The surface that the starting minibinder covered on this bacterial cyclophilin-like domain-containing protein was a patch of strands and loops, rich in tyrosines and edged with polar side chains. No binder described here was made or assayed; the structures and binding effects are all computed.

Target sequence: MKYSLFIVFFLSSLFTSLASCKKEASLPSNPDTEDTNSNNTLNPTGSQMRIKIGSSTFTATLYDNATATAFKALLPMTITMSELNGNEKYFDLADNLPATATNPGTIQNGDLMLYGSNTLVLFYKSFSTSYRYTKLGRINDTSGLAAALGSGNVLVTFELE

Starting binder: QEVFSSEELREYHRRRGAEIIQIFREFLAAKLSGSLSPSLEYRLHRMFEQFLDDYRRALAAQQ

This is the structural model for those sequences.
């Protein structure tokens, strides 16, 4: 029901915008400006996890919450994650996890989150969002993460350290 | 960052809009057949959110 209203509004806005858009646009180039006042600024302090992607290995830290505890029970886990928007990889887990969804305000590069109760999302770009997620963890050092993940589907292994 | 022309910006938004319409058709078909996956709903939501954000940024850049 709500999605139909958004789609109708989107289509109407798209047609109007195409008729109105007649001038050149430029894109400001400051993609790494942190919006640091969001409720997503604290680093996790729970268990350490390895994320293996091809020949690369990244260390991530899990949050200390019920969702992360349930997620740890699935490890080690090797899955093929799908690409979305050039921002994130996602995968539907076979089982639901406990979820306490909040709006993080700003997603950060390296965030690992749950959408709904079973969609695992690994972000590799920072951006603002109005959607709600349950926090799972964060990659400690995201250097090379986007390159390792690539532009398509990717095999990712999660394991406890 | 590259400076986009009006034509490049229009083509970008036209292409992204077509992709969103295609995902929305898949969403409707899946919902009517009772085969809707959680990730298909997520894809639709995120593609729409990213499209709106890209569009808002492009408008702000025009002044």
């Amino acid at each position: 029901m709500k999605y139909s209203l958004f789609i109708v509004f989107f289509l109407s806005s798209l047609f109007t915008s195409l008729a109105s858009c007649k001038k050149e646009a430029s894109l400001p180039s400051n993609p790494d400006t942190e919006d640091t006042n969001s409720n997503n600024t604290l680093n996790p302090t729970g268990s350490q996890m390895r994320i293996k992607i091809g020949s690369s290995t990244f260390t991530a830290t899990l949050y200390d919450n019920a969702t992360a505890t349930a997620f740890k029970a699935l490890l080690p886990m090797t899955i093929t994650m799908s690409e979305l928007n050039g921002n994130e990889k996602y995968f539907d887990l076979a089982d639901n996890l406990p979820a306490t969804a909040t709006n993080p305000g700003t997603i950060q590069n390296g965030d690992l989150m749950l959408y709904g109760s079973n969609t695992l999302v690994l972000f590799y770009k920072s951006f603002s969002t109005s959607y709600r997620y349950t926090k799972l963890g964060r990659i400690n050092d995201t250097s090379g993460l986007a390159a390792a993940l690539g532009s398509g589907n990717v095999l990712v292994t999660f394991e406890l350290e | 960052q590259e400076v986009f022309s009006s034509e490049e910006l229009r083509e970008y938004h036209r292409r992204r809009g077509a992709e969103i319409i295609q995902i929305f058709r898949e969403f409707l078909a899946a919902k009517l057949s009772g085969s809707l996956s959680p990730s298909l709903e997520y894809r639709l939501h995120r593609m729409f959110e990213q499209f709106l954000d890209d569009y808002r940024r492009a408008l702000a850049a025009q002044q």

The binder's second helix supplied most of the contacts, lying across the target's Leu84, Glu88, Tyr90, Tyr115, Tyr131 and Tyr133. Every change was made in the binder, on the running best.

The first variant changed isoleucine 20 to leucine and histidine 45 to phenylalanine. Ile20 had no stable contact, while His45 lay against target Tyr131 and hydrogen-bonded to Tyr115. After these changes, the binder was predicted to hold on more tightly, and both were kept. Phe45 gave up the Tyr115 bond but retained Tyr131, and Leu20 grazed target Leu11. A greasier ring may suit that tyrosine, though neither change was tried alone.

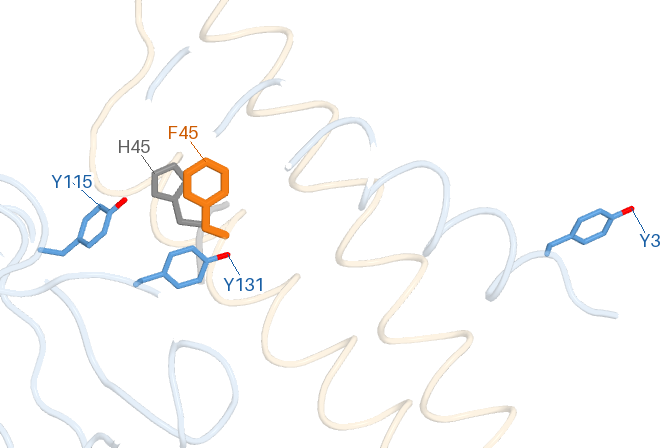
Histidine 45 to phenylalanine near target Tyr115 and Tyr131, with the old side chain gray, the new one orange and target residues blue. Here and below, any dashes link polar atoms that lie close in one sampled model; some don't hold up in repeat predictions, and the text doesn't count them.

Next came arginine 16 to serine and phenylalanine 51 to methionine. Arg16 hydrogen-bonded to target Asn85; Phe51 had no steady partner. The computed verdict was a large loss. No reliable pose emerged. Serine is probably too short to reach Asn85, but the methionine may share the blame.

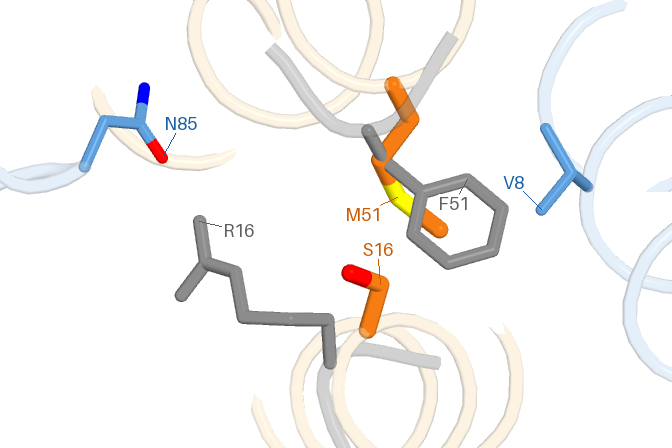
Arginine 16 to serine and phenylalanine 51 to methionine, with target Val8 and Asn85.

Glutamine 50 to tyrosine replaced a side chain that rested on target Asn85 and hydrogen-bonded to Asn87. Against the running best, the prediction was strongly negative for binding. The binder could not be placed confidently, suggesting that these asparagines prefer a flexible amide to a rigid ring.

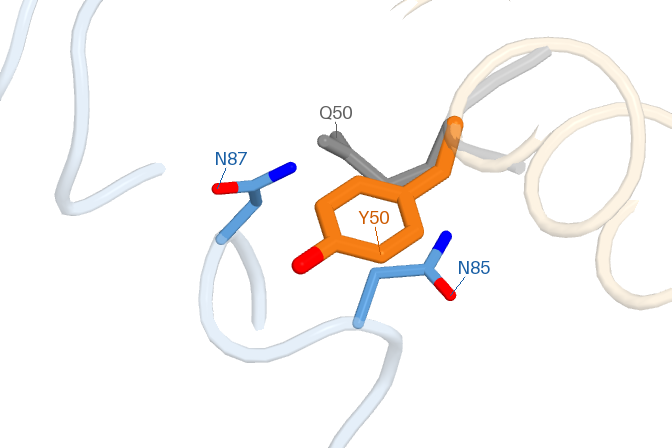
Glutamine 50 to tyrosine beside target Asn85 and Asn87.

Tyrosine 55 to phenylalanine removed the hydroxyl from a residue with no consistent target contact. This form was modelled as gripping about as tightly, and was not adopted. The pose shifted, but the phenylalanine found no partner either.

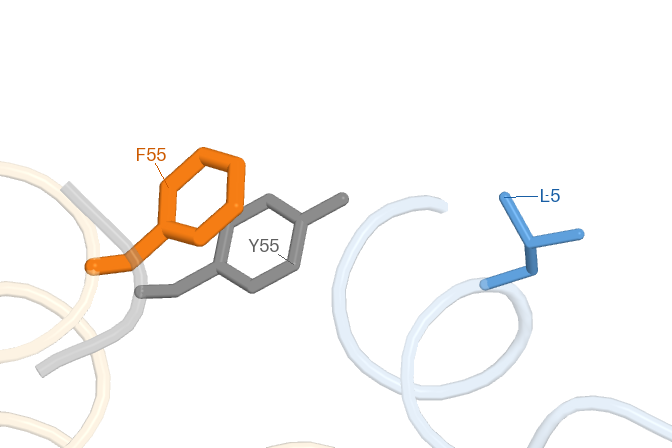
Tyrosine 55 to phenylalanine near target Leu5.

Tyrosine 42 to isoleucine was paired with aspartate 53 to asparagine. Tyr42 nestled among target Leu84, Tyr115, Val121 and Tyr133, hydrogen-bonding to Glu88 and Tyr133; Asp53 only brushed Ser128. The predicted effect on binding was a large reduction. No dependable pose remained. Beta-branched isoleucine may fit that pocket poorly, although the changes were not separated.

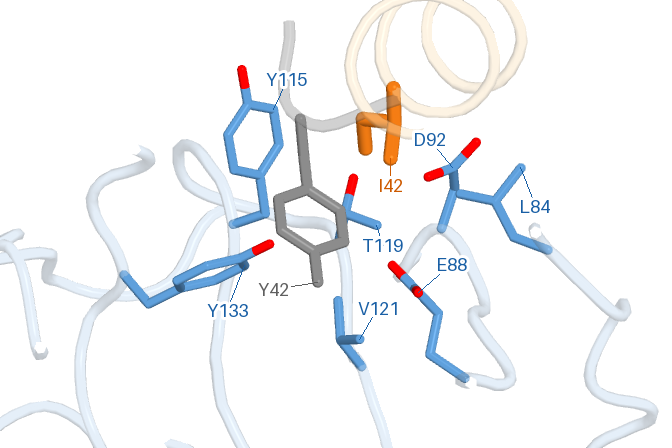
Tyrosine 42 to isoleucine among target Leu84, Glu88, Tyr115, Val121 and Tyr133.

Another variant combined phenylalanine 24 to arginine with glutamine 50 to histidine. Phe24 lay on Leu11 and Leu14 of the target's N-terminal helix, and Gln50 still met Asn85 and Asn87. What the pair did, in the prediction, was sharply reduce binding. The pose became uncertain. The earlier tyrosine result cast suspicion on the ring at position 50.

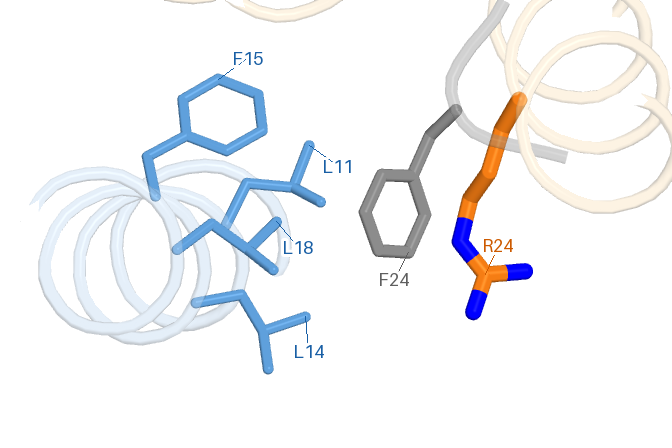
Phenylalanine 24 to arginine, laid onto the earlier design's pose, with target Leu11, Leu14, Phe15 and Leu18.

Arginine 46 to phenylalanine altered a residue that formed a salt bridge with target Glu88 and leaned on Leu84, Phe127 and Tyr131. Afterwards, the binder was expected to hold on far more loosely. No trustworthy pose was found. Arginine offers both a stem for packing and a charge for the glutamate, and phenylalanine presumably could not do both jobs.

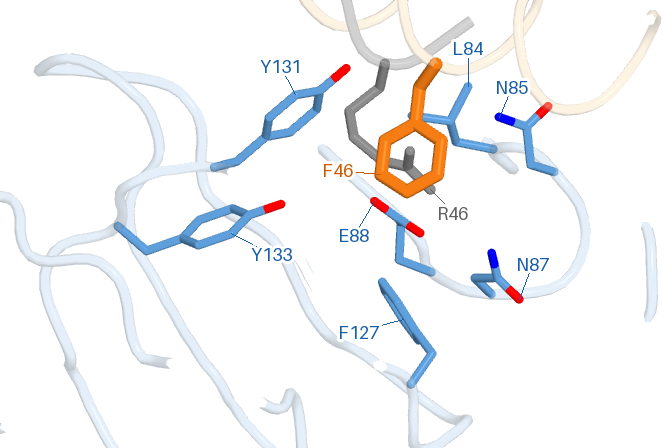
Arginine 46 to phenylalanine among target Leu84, Glu88, Phe127 and Tyr131.

Histidine 13 to leucine involved a first-helix residue without a lasting target contact. The predicted verdict was a gain, and the change was carried forward. Leu13 merely skimmed target Ser4, which explains little; leucine may instead have steadied the binder's helix.

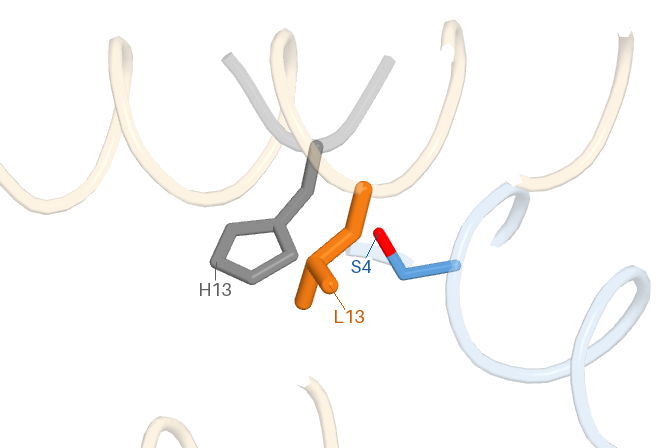
Histidine 13 to leucine near target Ser4.

Proline 38 to glutamine came with serine 39 to glycine. Pro38 lightly touched target Tyr115, Asn118 and Thr119, while Ser39 sat on Tyr90 and hydrogen-bonded to Asp92. The computed outcome was positive for binding, making this the running best. Gln38 hydrogen-bonded to target Ser117 and Asn118, and the Gly39 backbone to Asp92 and Thr119. Binder Glu41 gained a bond to Tyr115, though Arg43 lost its bond to Tyr90. Together, the changes probably let this end of the helix settle closer.

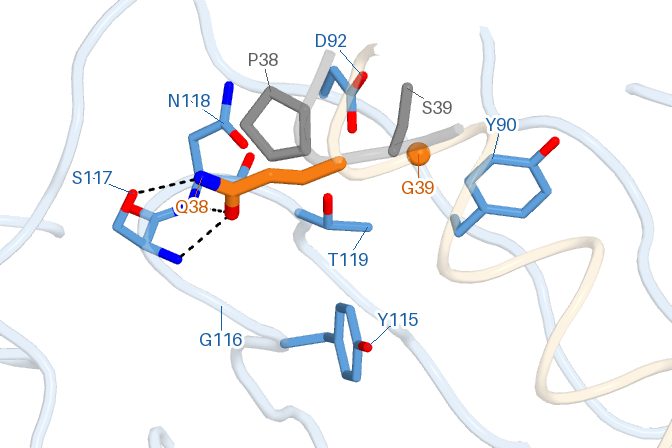
Proline 38 to glutamine and serine 39 to glycine, with target Asp92, Ser117, Asn118 and Thr119.

Leucine 13 to tyrosine, tyrosine 42 to glutamine and tyrosine 55 to arginine were made together. Leu13 grazed target Ser4, Tyr42 filled its pocket, and Tyr55 now rested on Met1, Ser4 and Leu5. This form was predicted to grip far less tightly. It had no convincing pose. A polar amide in the largely hydrophobic pocket was a plausible cause, but not an isolated one.

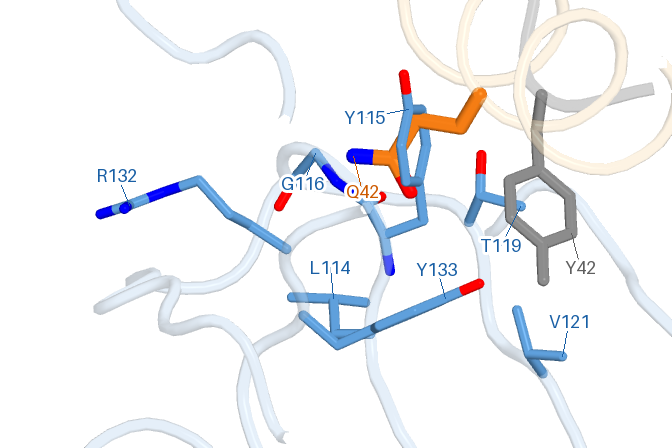
Tyrosine 42 to glutamine, laid onto the earlier design's pose, with target Tyr115, Val121 and Tyr133.

Phenylalanine 24 to arginine was then tried alone, when Phe24 covered target Leu11, Leu14, Phe15 and Leu18. Its modelled effect was roughly neutral, so the running best stood. Arg24 kept only Leu14, while new packing elsewhere, including binder Phe45 on target Leu18, may have compensated. This further implicated the histidine in the earlier pair.

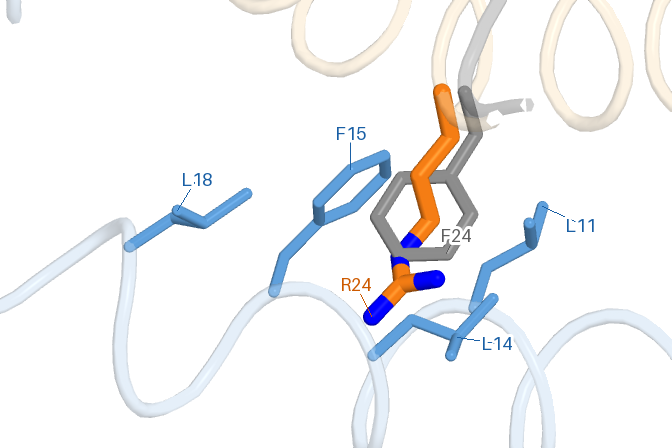
Phenylalanine 24 to arginine against target Leu11, Leu14, Phe15 and Leu18.

Phenylalanine 24 to arginine returned with arginine 43 to lysine and leucine 44 to phenylalanine. Phe24 covered the same patch, Arg43 met target Leu84, Tyr90 and the Glu83 backbone, and Leu44 touched Phe15. What the trio did was boost predicted binding, and all were retained. In a shifted pose, Phe44 spread over target Leu14, Ser17 and Leu18, Arg24 hydrogen-bonded to Ser17, and Lys43 kept only Tyr90. The new ring may have replaced the packing surrendered at position 24, though its share is unknown.

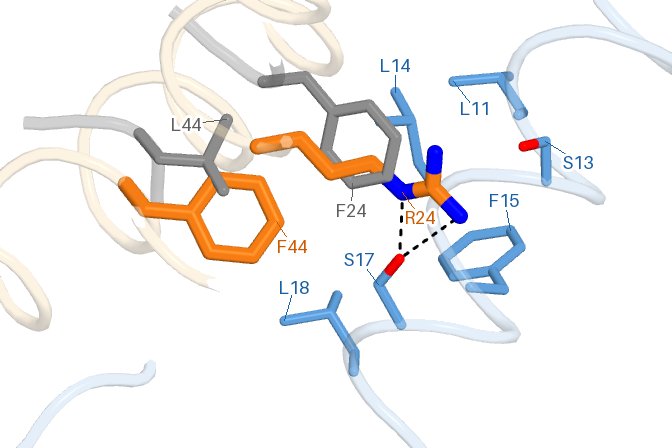
Phenylalanine 24 to arginine and leucine 44 to phenylalanine, with target Leu14, Phe15, Ser17 and Leu18.

Arginine 16 to lysine and glutamate 41 to leucine replaced residues that hydrogen-bonded to target Asn85 and Tyr115, respectively. After these changes, the modelled binder held on much more loosely. Neither newcomer made a steady contact, and some packing on target Phe10 and Leu14 vanished. Lysine's shorter reach and leucine's lack of a polar group could both have contributed.

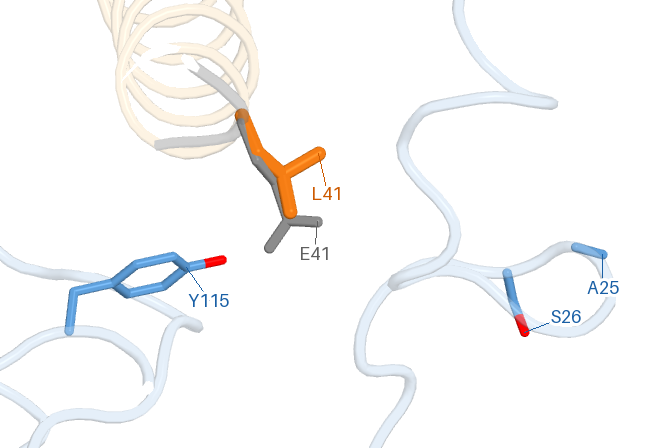
Glutamate 41 to leucine, with target Ala25, Ser26 and Tyr115.

Arginine 24 to histidine accompanied tyrosine 42 to leucine. Arg24 engaged target Leu14 and Ser17, and Tyr42 still occupied its pocket. The computed verdict was about neutral, and neither was kept. His24 reproduced the arginine's contacts. Leu42 lost the bonds to target Glu88 and Tyr133 but still packed against Leu84, Tyr90, Tyr115 and Tyr133, so well-shaped hydrophobic filling may matter more here than the hydroxyl.

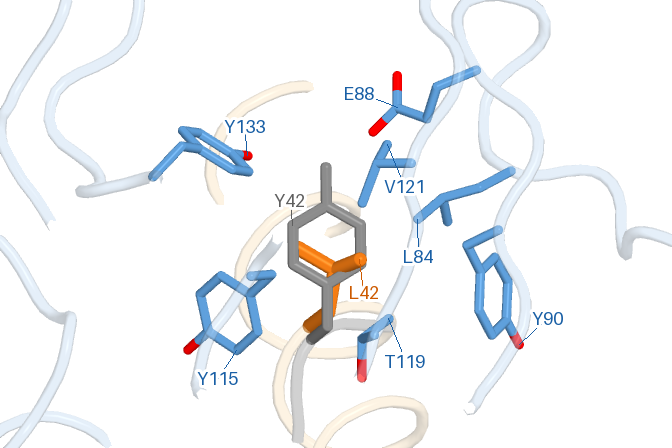
Tyrosine 42 to leucine among target Leu84, Glu88, Tyr90, Tyr115 and Tyr133.

Isoleucine 21 to leucine was combined with glutamine 50 to tyrosine. Ile21 touched target Phe10, and Gln50 retained its asparagine partners. Against the running best, the calculation came out negative for binding. Leu21 kept Phe10 and Tyr50 kept Asn85, but the Asn87 hydrogen bond disappeared, which was the likelier cost.

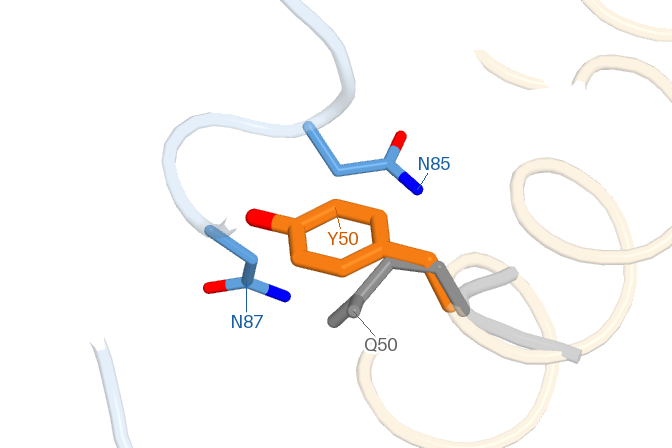
Glutamine 50 to tyrosine, with target Asn85 and Asn87.

Arginine 10 to tyrosine went in with phenylalanine 45 to tryptophan. Arg10 lay against target Tyr3, and Phe45 against Leu18, Cys21 and Tyr131. This form was expected to grip less tightly. Tyr10 added target Phe6, while Trp45 traded Leu18 and Cys21 for Lys23, and binder Gly39 lost its bond to Thr119. The bulkier indole may have nudged the binder out of position, though it was never tried alone.

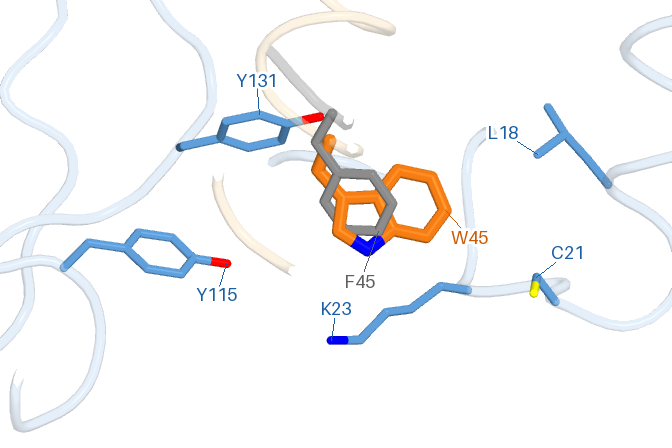
Phenylalanine 45 to tryptophan among target Leu18, Cys21, Lys23 and Tyr131.

The best design overall was the variant that introduced Arg24, Lys43 and Phe44, on top of Leu13, Leu20, Gln38, Gly39 and Phe45. It had a confident modelled interface and was predicted to bind far better than the start.

Final binder: QEVFSSEELREYLRRRGAELIQIRREFLAAKLSGSLSQGLEYKFFRMFEQFLDDYRRALAAQQ

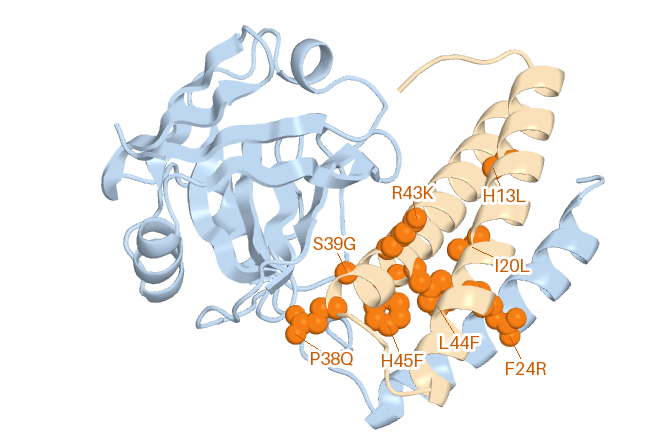
The whole final complex, with the target pale blue, the binder pale orange and side chains differing from the start as orange spheres.

On the target's strands and loops, the predictions favored binder Arg46 against Glu88, Gln50 beside Asn85 and Asn87, and Tyr42 in the pocket lined by Leu84, Tyr115 and Tyr133, where leucine also seemed tolerable. They favored polar partners around the rim: binder Arg16 for Asn85, Glu41 for Tyr115, and Gln38 with Gly39 near Ser117 and Asp92. Binder Glu49, never varied, bonded to Thr129 and Ser130. The target's N-terminal helix was best served by hydrophobic side chains, including binder Leu20, Phe44, Phe45 and Phe48, with arginine or histidine at 24 reaching Ser17.

The predictions argued most directly against rings at binder positions 46 and 50. On evidence from combined changes only, they also discouraged shorter residues at 16, leucine at 41, isoleucine or glutamine at 42, and tryptophan at 45.